# Design review: a minibinder against an antirepressor protein

The starting design was a helical minibinder of 94 residues that laid its third helix across the target, an antirepressor protein C-terminal domain-containing protein. All structures and binding effects described here were computed, and none was measured.

Target sequence: MIPEYITLAEAAKTLNLGPRKMIRTLKSRGILDNQRLPSWRYTKRGLFKVETKSFHHPVRGLQHSAKTLVSPAGLEFLRKEFAEQIDIQEAS

Starting design: DNNYEEELKRMSLSELLSLAISTFRRFKASPPGSSEAIGNRALLWVTLENIRIKGQEQYLKDKSKRSSVLFYFRKAARLAKGAGLMLDFEPDDQ

The two are predicted to dock like this:
């Protein structure tokens, strides 16, 4: 059985957070790098996964793209990481 | 498409390191900031993650392989640093 992974944008939407702001914060806290690749500290915990795709470019040959996905445990980590921001928005 | 990830899981540490070195060279040869550079750096990240996972498994299962695993981890760490990746190759003794 494969755990359900969602995109960073889907995770932000689930948490009622702006996706750009959430991602910017994760970069500033060193959880993601500038190209959205996760730190090993968080990947070791099963919070994130990097999915790659390969395609053939007619000029450049074999190329790769990647995206960072969030596990169910990753979503709960994000919920806790942003709990103060979520609570403030709801209280307002 | 996704069979690339399964192919990596089947590779030995030696094969993974060879792939990581070639991927790093492609990254360095790519124009900075290009989609090619970003893709090669991400592929390097995934390749190095497979080294860590396989190396950690061997480290735990067979004490006679620990020196060899540490060799691969040192090489992987150098590549990660050269590509600015936030990766750590400290084995866990659990």
């Amino acid at each position: 059985m494969i755990p359900e992974y969602i995109t960073l944008a889907e995770a932000a939407k689930t948490l009622n957070l702006g996706p750009r702001k959430m991602i910017r914060t994760l970069k500033s806290r060193g959880i993601l790098d500038n190209q959205r690749l996760p730190s090993w500290r968080y990947t070791k915990r099963g919070l994130f996964k990097v999915e790659t795709k390969s395609f053939h470019h007619p000029v450049r040959g074999l190329q790769h793209s990647a995206k960072t996905l969030v596990s169910p445990a990753g979503l709960e980590f994000l919920r806790k990481e942003f709990a103060e921001q979520i609570d403030i928005q709801e209280a307002s | 498409d996704n069979n690339y990830e399964e192919e990596l899981k089947r590779m030995s540490l030696s094969e993974l390191l060879s792939l990581a070195i070639s991927t790093f060279r492609r990254f360095k040869a790519s124009p900075p900031g290009s989609s090619e550079a970003i893709g090669n750096r991400a592929l390097l990240w995934v390749t190095l993650e497979n080294i860590r996972i396989k190396g950690q498994e061997q480290y735990l299962k067979d004490k006679s392989k620990r020196s060899s695993v540490l060799f691969y981890f040192r090489k992987a760490a150098r590549l990660a640093k050269g590509a600015g990746l936030m990766l750590d190759f400290e084995p866990d003794d659990q």

On binder helix 3, R41 formed a salt bridge with target D33 and a hydrogen bond with target Q35. Binder W45 lay against target L37, P38, T43 and V50, while binder V46 covered the target's strand residues V50 and T52. Farther along the helix, E49 and R52 met target W40. In a binder loop, M86 rested on target G30, L32, D33 and S39 and made a backbone hydrogen bond with target W40. Binder Y4, in helix 1, reached target H64.

## Candidate 1: R52N and V69L

Binder R52 had rested against target W40, whereas V69, in helix 4, had no stable contact. The predicted interaction between the target and this variant was essentially unaffected, so the starting design remained the current lead. N52 still met target W40 and L69 stayed off the interface, suggesting that the W40 contact did not require arginine.

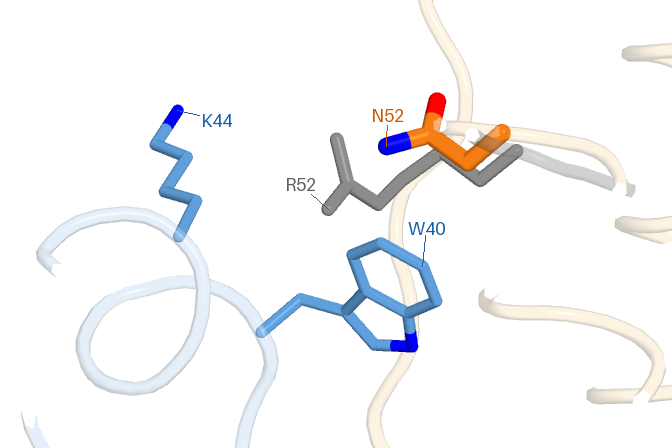
R52N beside target W40 and K44, with the old side chain gray, the new one orange and target residues blue. These views use one predicted model apiece and draw its polar contacts as dashes; a bond that most other predictions lack is treated as absent in the text.

## Candidate 2: W45Y and D88E

Besides covering its largely nonpolar patch, binder W45 had hydrogen-bonded to the backbone of target P38. The binder's loop residue D88 had grazed target W40. Relative to the current lead, the pair made a better predicted binder, and both substitutions were carried forward. Y45 kept the hydrogen bond and the packing with target L37, P38 and V50, while E88 only brushed target W40 and R41. The smaller ring may have fitted better, although its effect was not isolated.

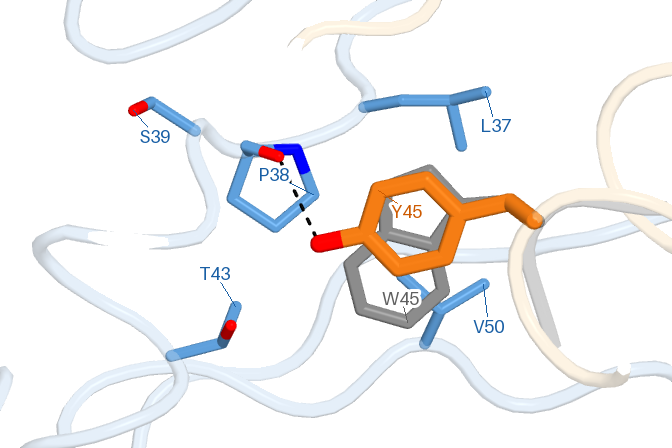
W45Y among target L37, P38, S39, T43 and V50.

## Candidate 3: Y4R and M86Q

In the current lead, binder Y4 skimmed target T52 and S54, and binder M86 lay on target L32, D33 and S39. What these substitutions did, basically, was leave predicted binding as it was, and neither was kept. R4 settled against target S54. Q86 lost target L32 and D33 but retained S39 and the backbone bond to W40. Either those lost contacts mattered little or the two changes offset each other.

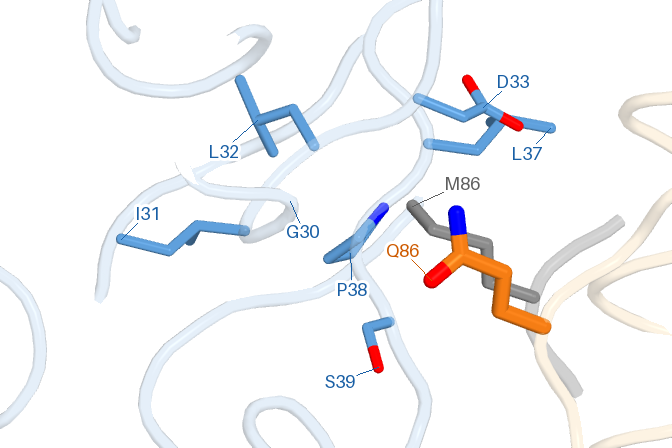
M86Q with target G30 to D33 and L37 to S39.

## Candidate 4: R26S and A42W

Binder R26, in helix 2, had no lasting contact, and A42, in helix 3, lightly touched target L37 and A66. The modelled interaction suffered badly, and the variant was dropped. W42 pressed against target L37, S65 and A66, while binder V46 lost target V50. S26 remained off the interface. The bulky indole plausibly wedged the helix away from the surface, though a cost from R26S could not be excluded.

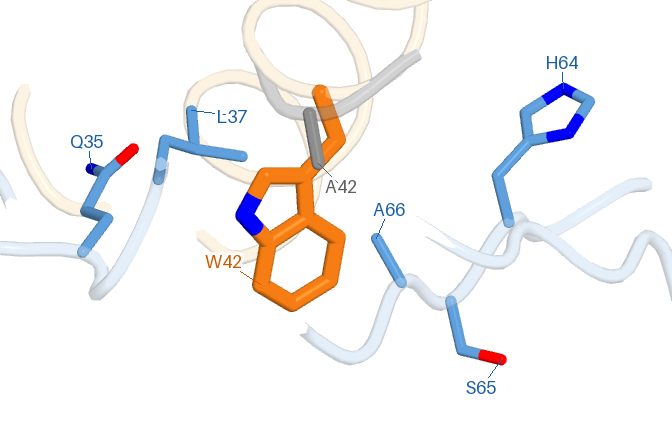
A42W near target Q35, L37, H64, S65 and A66.

## Candidate 5: R41N

Binder R41 had paired its positive charge with target D33 while lying against and hydrogen-bonding to target Q35. Compared with the current lead, R41N made a far poorer predicted binder and was rejected. No reliable bound arrangement emerged, so new contacts could not be assigned. Asparagine is short and neutral, and probably could not replace either the reach or the charge of arginine.

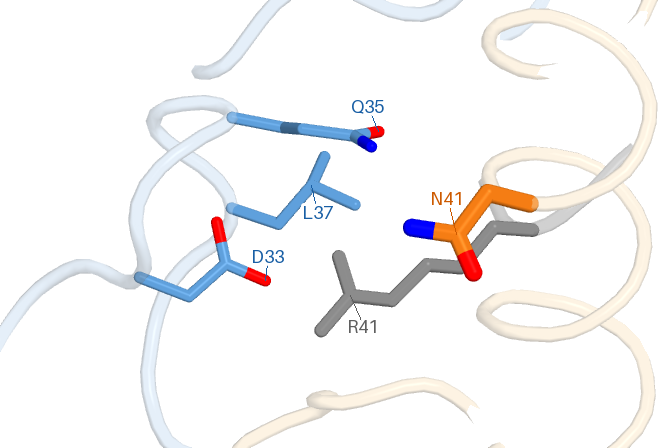
R41N with target D33, Q35 and L37.

## Candidate 6: N3S

N3, in the binder's N-terminal loop, had no consistent partner on the target. In effect, N3S left computed binding where it was, and the current lead stood. Serine found no partner either, as seemed reasonable for an exchange of small polar residues at the margin of the interface.

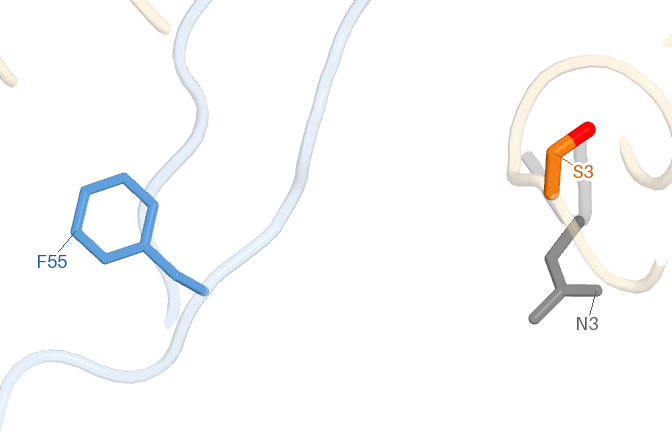
N3S near target F55.

## Candidate 7: D1Y and I38N

Binder D1, at the tip of the chain, had no stable contact, while I38, in helix 3, leaned on target Q35. The predicted interaction was largely unaffected, and the pair was not retained. Y1 reached target K53, and N38 still met target Q35, although binder R41 lost its packing on that residue. Small gains and losses may have cancelled.

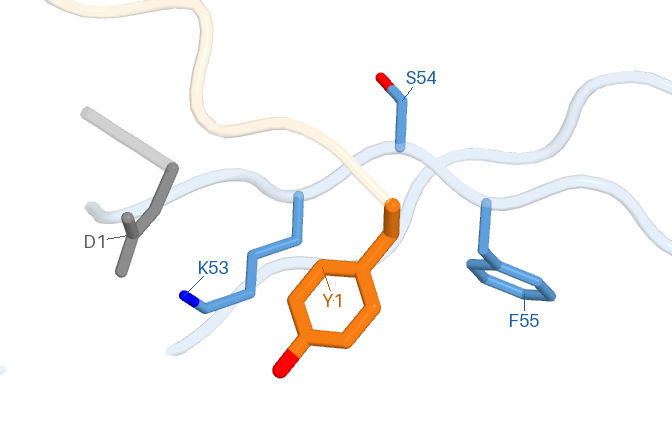
D1Y near target K53, S54 and F55, with the old binder laid onto the new pose.

## Candidate 8: N40F and R41L

On binder helix 3, N40 had grazed target H64, and R41 had held target D33 and Q35. Against the current lead, these substitutions made a much poorer binder in the prediction and were discarded. The complex could not be modelled with confidence. Leucine's side chain offers neither charge nor hydrogen bonds, so, given R41N, losing the arginine was the likeliest cause. The share due to N40F was unknown.

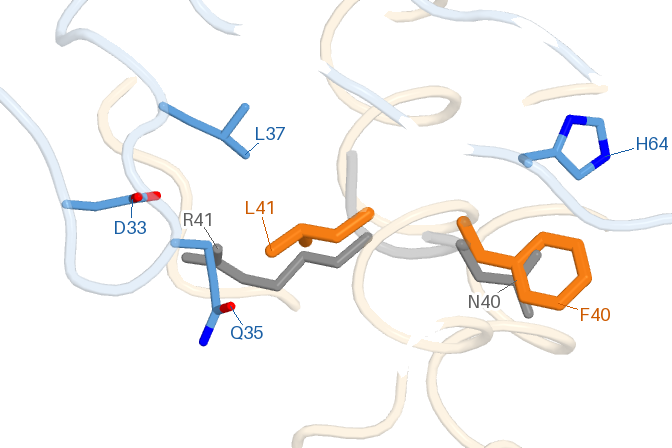
R41L and N40F with target D33, Q35, L37 and H64.

## Candidate 9: R26M and G39S

Binder R26 had been off the interface, and G39, in helix 3, had only brushed target H64. The net effect was to leave predicted binding about the same, so the current lead was unchanged. The new serine hydrogen-bonded to the backbone of target H64, M26 made no stable contact, and binder E49 lost target W40. The added bond may just have paid for fitting a side chain there.

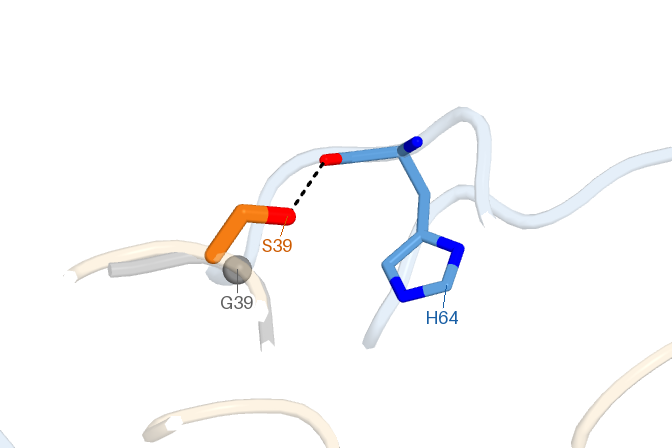
G39S beside target H64.

## Candidate 10: S22E

Binder S22 sat in helix 2 with no persistent target contact. The predicted interaction between the target and the S22E variant benefited, and this became the current lead. E22 had no persistent contact either, so the contacts did not explain the gain. Longer-range attraction to the target's basic residues, or a steadier helix, was possible.

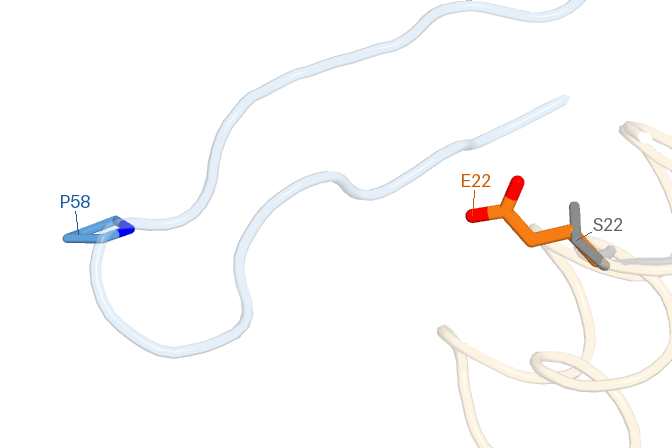
S22E with target P58.

## Candidate 11: G39Q and M86V

Binder G39 had skimmed target H64, while binder M86 had spread over target G30, L32, D33 and S39. Relative to the current lead, the pair made a far poorer predicted binder and was set aside. Q39 lay against target H64 and bonded to its backbone. V86 kept only target S39 and the backbone bond to W40. Glutamine at 86 had shed similar contacts without a net penalty, so crowding at binder position 39 or valine's branched shape seemed likelier causes than lost packing alone.

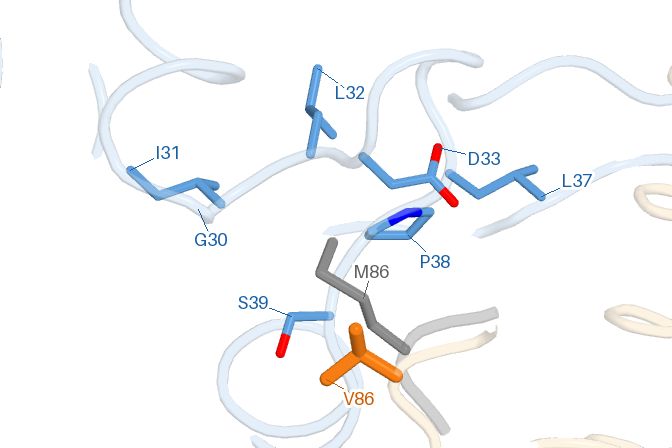
M86V with target G30 to D33 and L37 to S39.

## Candidate 12: N2D and Y45W

The binder's loop residue N2 had lightly touched target K53. Binder Y45 covered target L37, P38 and V50 and, in the current lead, hydrogen-bonded to both target T43 and the P38 backbone. What the pair did was reduce predicted binding, and it was not kept. W45 preserved the P38 bond but merely rested against T43, D2 had no stable contact, and binder E49 lost target W40. Together with candidate 2, this suggested a preference for tyrosine and its hydroxyl, though both comparisons included a second substitution.

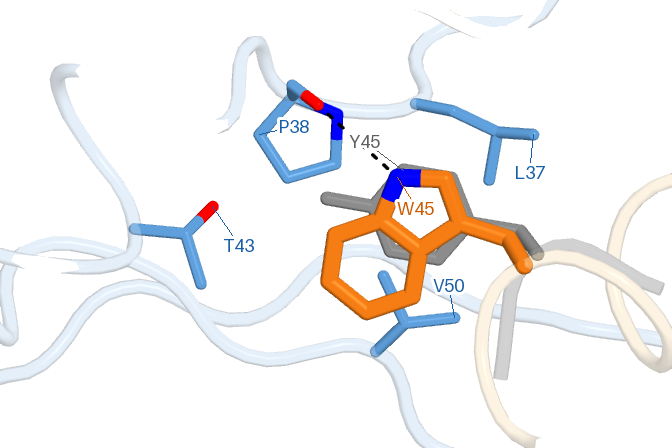
Y45W among target L37, P38, T43 and V50.

## Candidate 13: Y4N and E49L

Binder Y4 had made only glancing contact with target T52, and binder E49 had rested on target W40. The modelled interaction benefited, and both substitutions entered the current lead. N4 formed a backbone-to-backbone hydrogen bond with target T52, along with further bonds to T52 and S54. L49 lay against both target W40 and T43. A compact amide may have let the binder approach the strand, and leucine probably suited the indole better than a carboxylate did, but the contributions could not be separated.

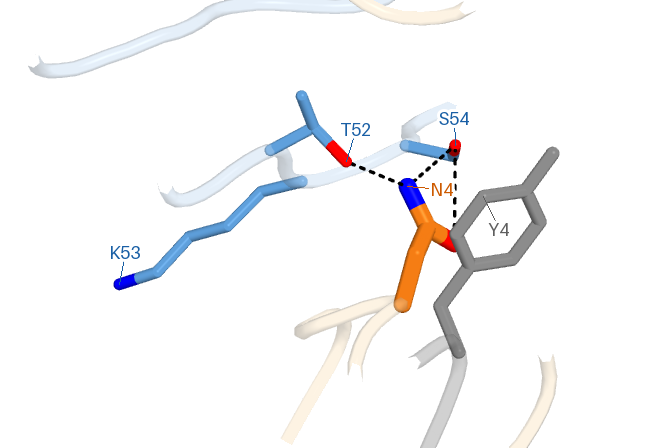
Y4N beside target T52, K53 and S54.

## Candidate 14: G39A

Binder G39 still sat just within reach of target H64. Compared with the current lead, G39A made a poorer predicted binder, so glycine stayed. A39 made fuller contact with target H64, which showed that added contact need not help. The site probably had little room, and a methyl group, unlike serine, offered no hydrogen bond in compensation.

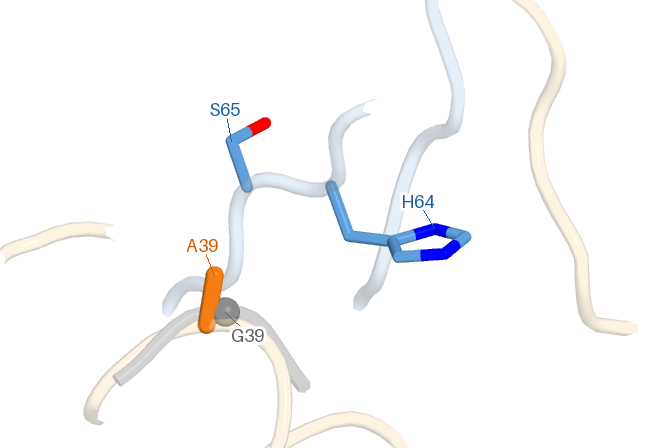
G39A beside target H64 and S65.

## Candidate 15: G39L and M86Y

Binder G39 had grazed target H64, and binder M86 had covered target L32, D33 and S39. Basically, these substitutions reduced expected binding, and neither was adopted. L39 pressed on target H64 and S65, while Y86 kept methionine's contacts and added target G30. Other packing appeared, but binder E36 lost a salt bridge with target R60. Bulk at binder position 39 may have shifted the helix, in keeping with G39A, although M86Y was not tested alone.

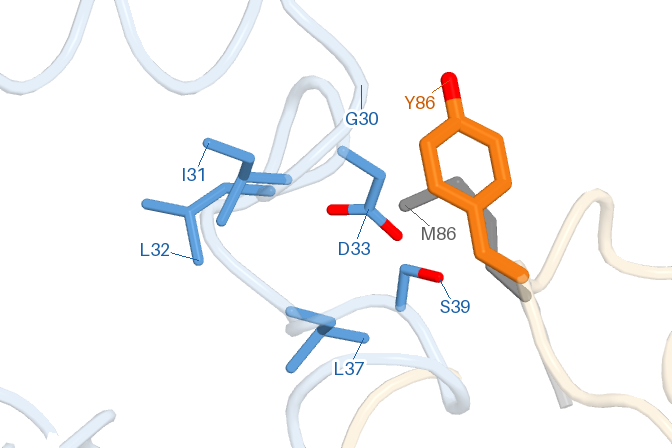
M86Y with target G30 to D33, L37 and S39.

## Candidate 16: R41E and A42Y

Binder R41 had engaged target D33 and Q35, and its neighbour A42 had brushed target L37, T52 and A66. The predicted interaction suffered severely, and the current lead was retained. The variant had no dependable bound pose. Glutamate would be expected to repel target D33, and tyrosine might crowd the site as tryptophan appeared to, so either could have contributed.

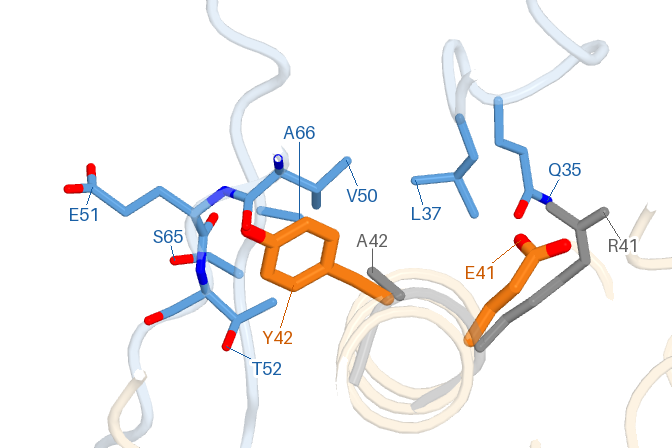
R41E and A42Y laid onto the earlier design's pose, near target Q35, L37, V50 to T52, S65 and A66.

## The final design and what the predictions favored

The best design was candidate 13, which carried Y4N, S22E, W45Y, E49L and D88E. It was predicted to bind far better than the start, and its interface was modelled with confidence.

Final design: DNNNEEELKRMSLSELLSLAIETFRRFKASPPGSSEAIGNRALLYVTLLNIRIKGQEQYLKDKSKRSSVLFYFRKAARLAKGAGLMLEFEPDDQ

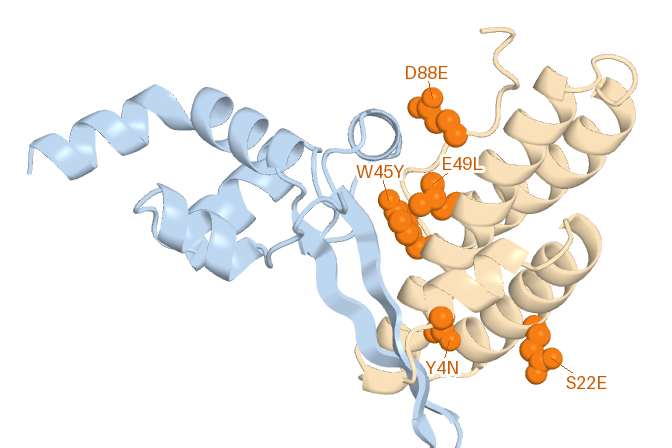
The final complex, with the target pale blue, the binder pale orange and side chains that differ from the start as orange spheres.

The predictions favored an interface carried by binder helix 3. Arginine at 41, facing target D33 and Q35, was the clearest requirement. The best design combined it with tyrosine at 45 over target L37, P38 and V50, valine at 46 against the target strand, and leucine at 49 against target W40 and T43. Backbone hydrogen bonds flanked this core, from binder N2 and N4 to target S54 and T52, and from binder M86 to target W40. Salt bridges joined binder E5 and E36 to target K49 and R60. Glutamate at binder position 22 helped without a stable contact, while the preferences at 4, 45 and 49 rested on paired substitutions.

Above all, the predictions argued against replacing binder R41. They also favored keeping the helix's closely approaching positions small: glycine at 39, where only serine appeared tolerable among the replacements tried, and, less certainly, alanine rather than an aromatic ring at 42.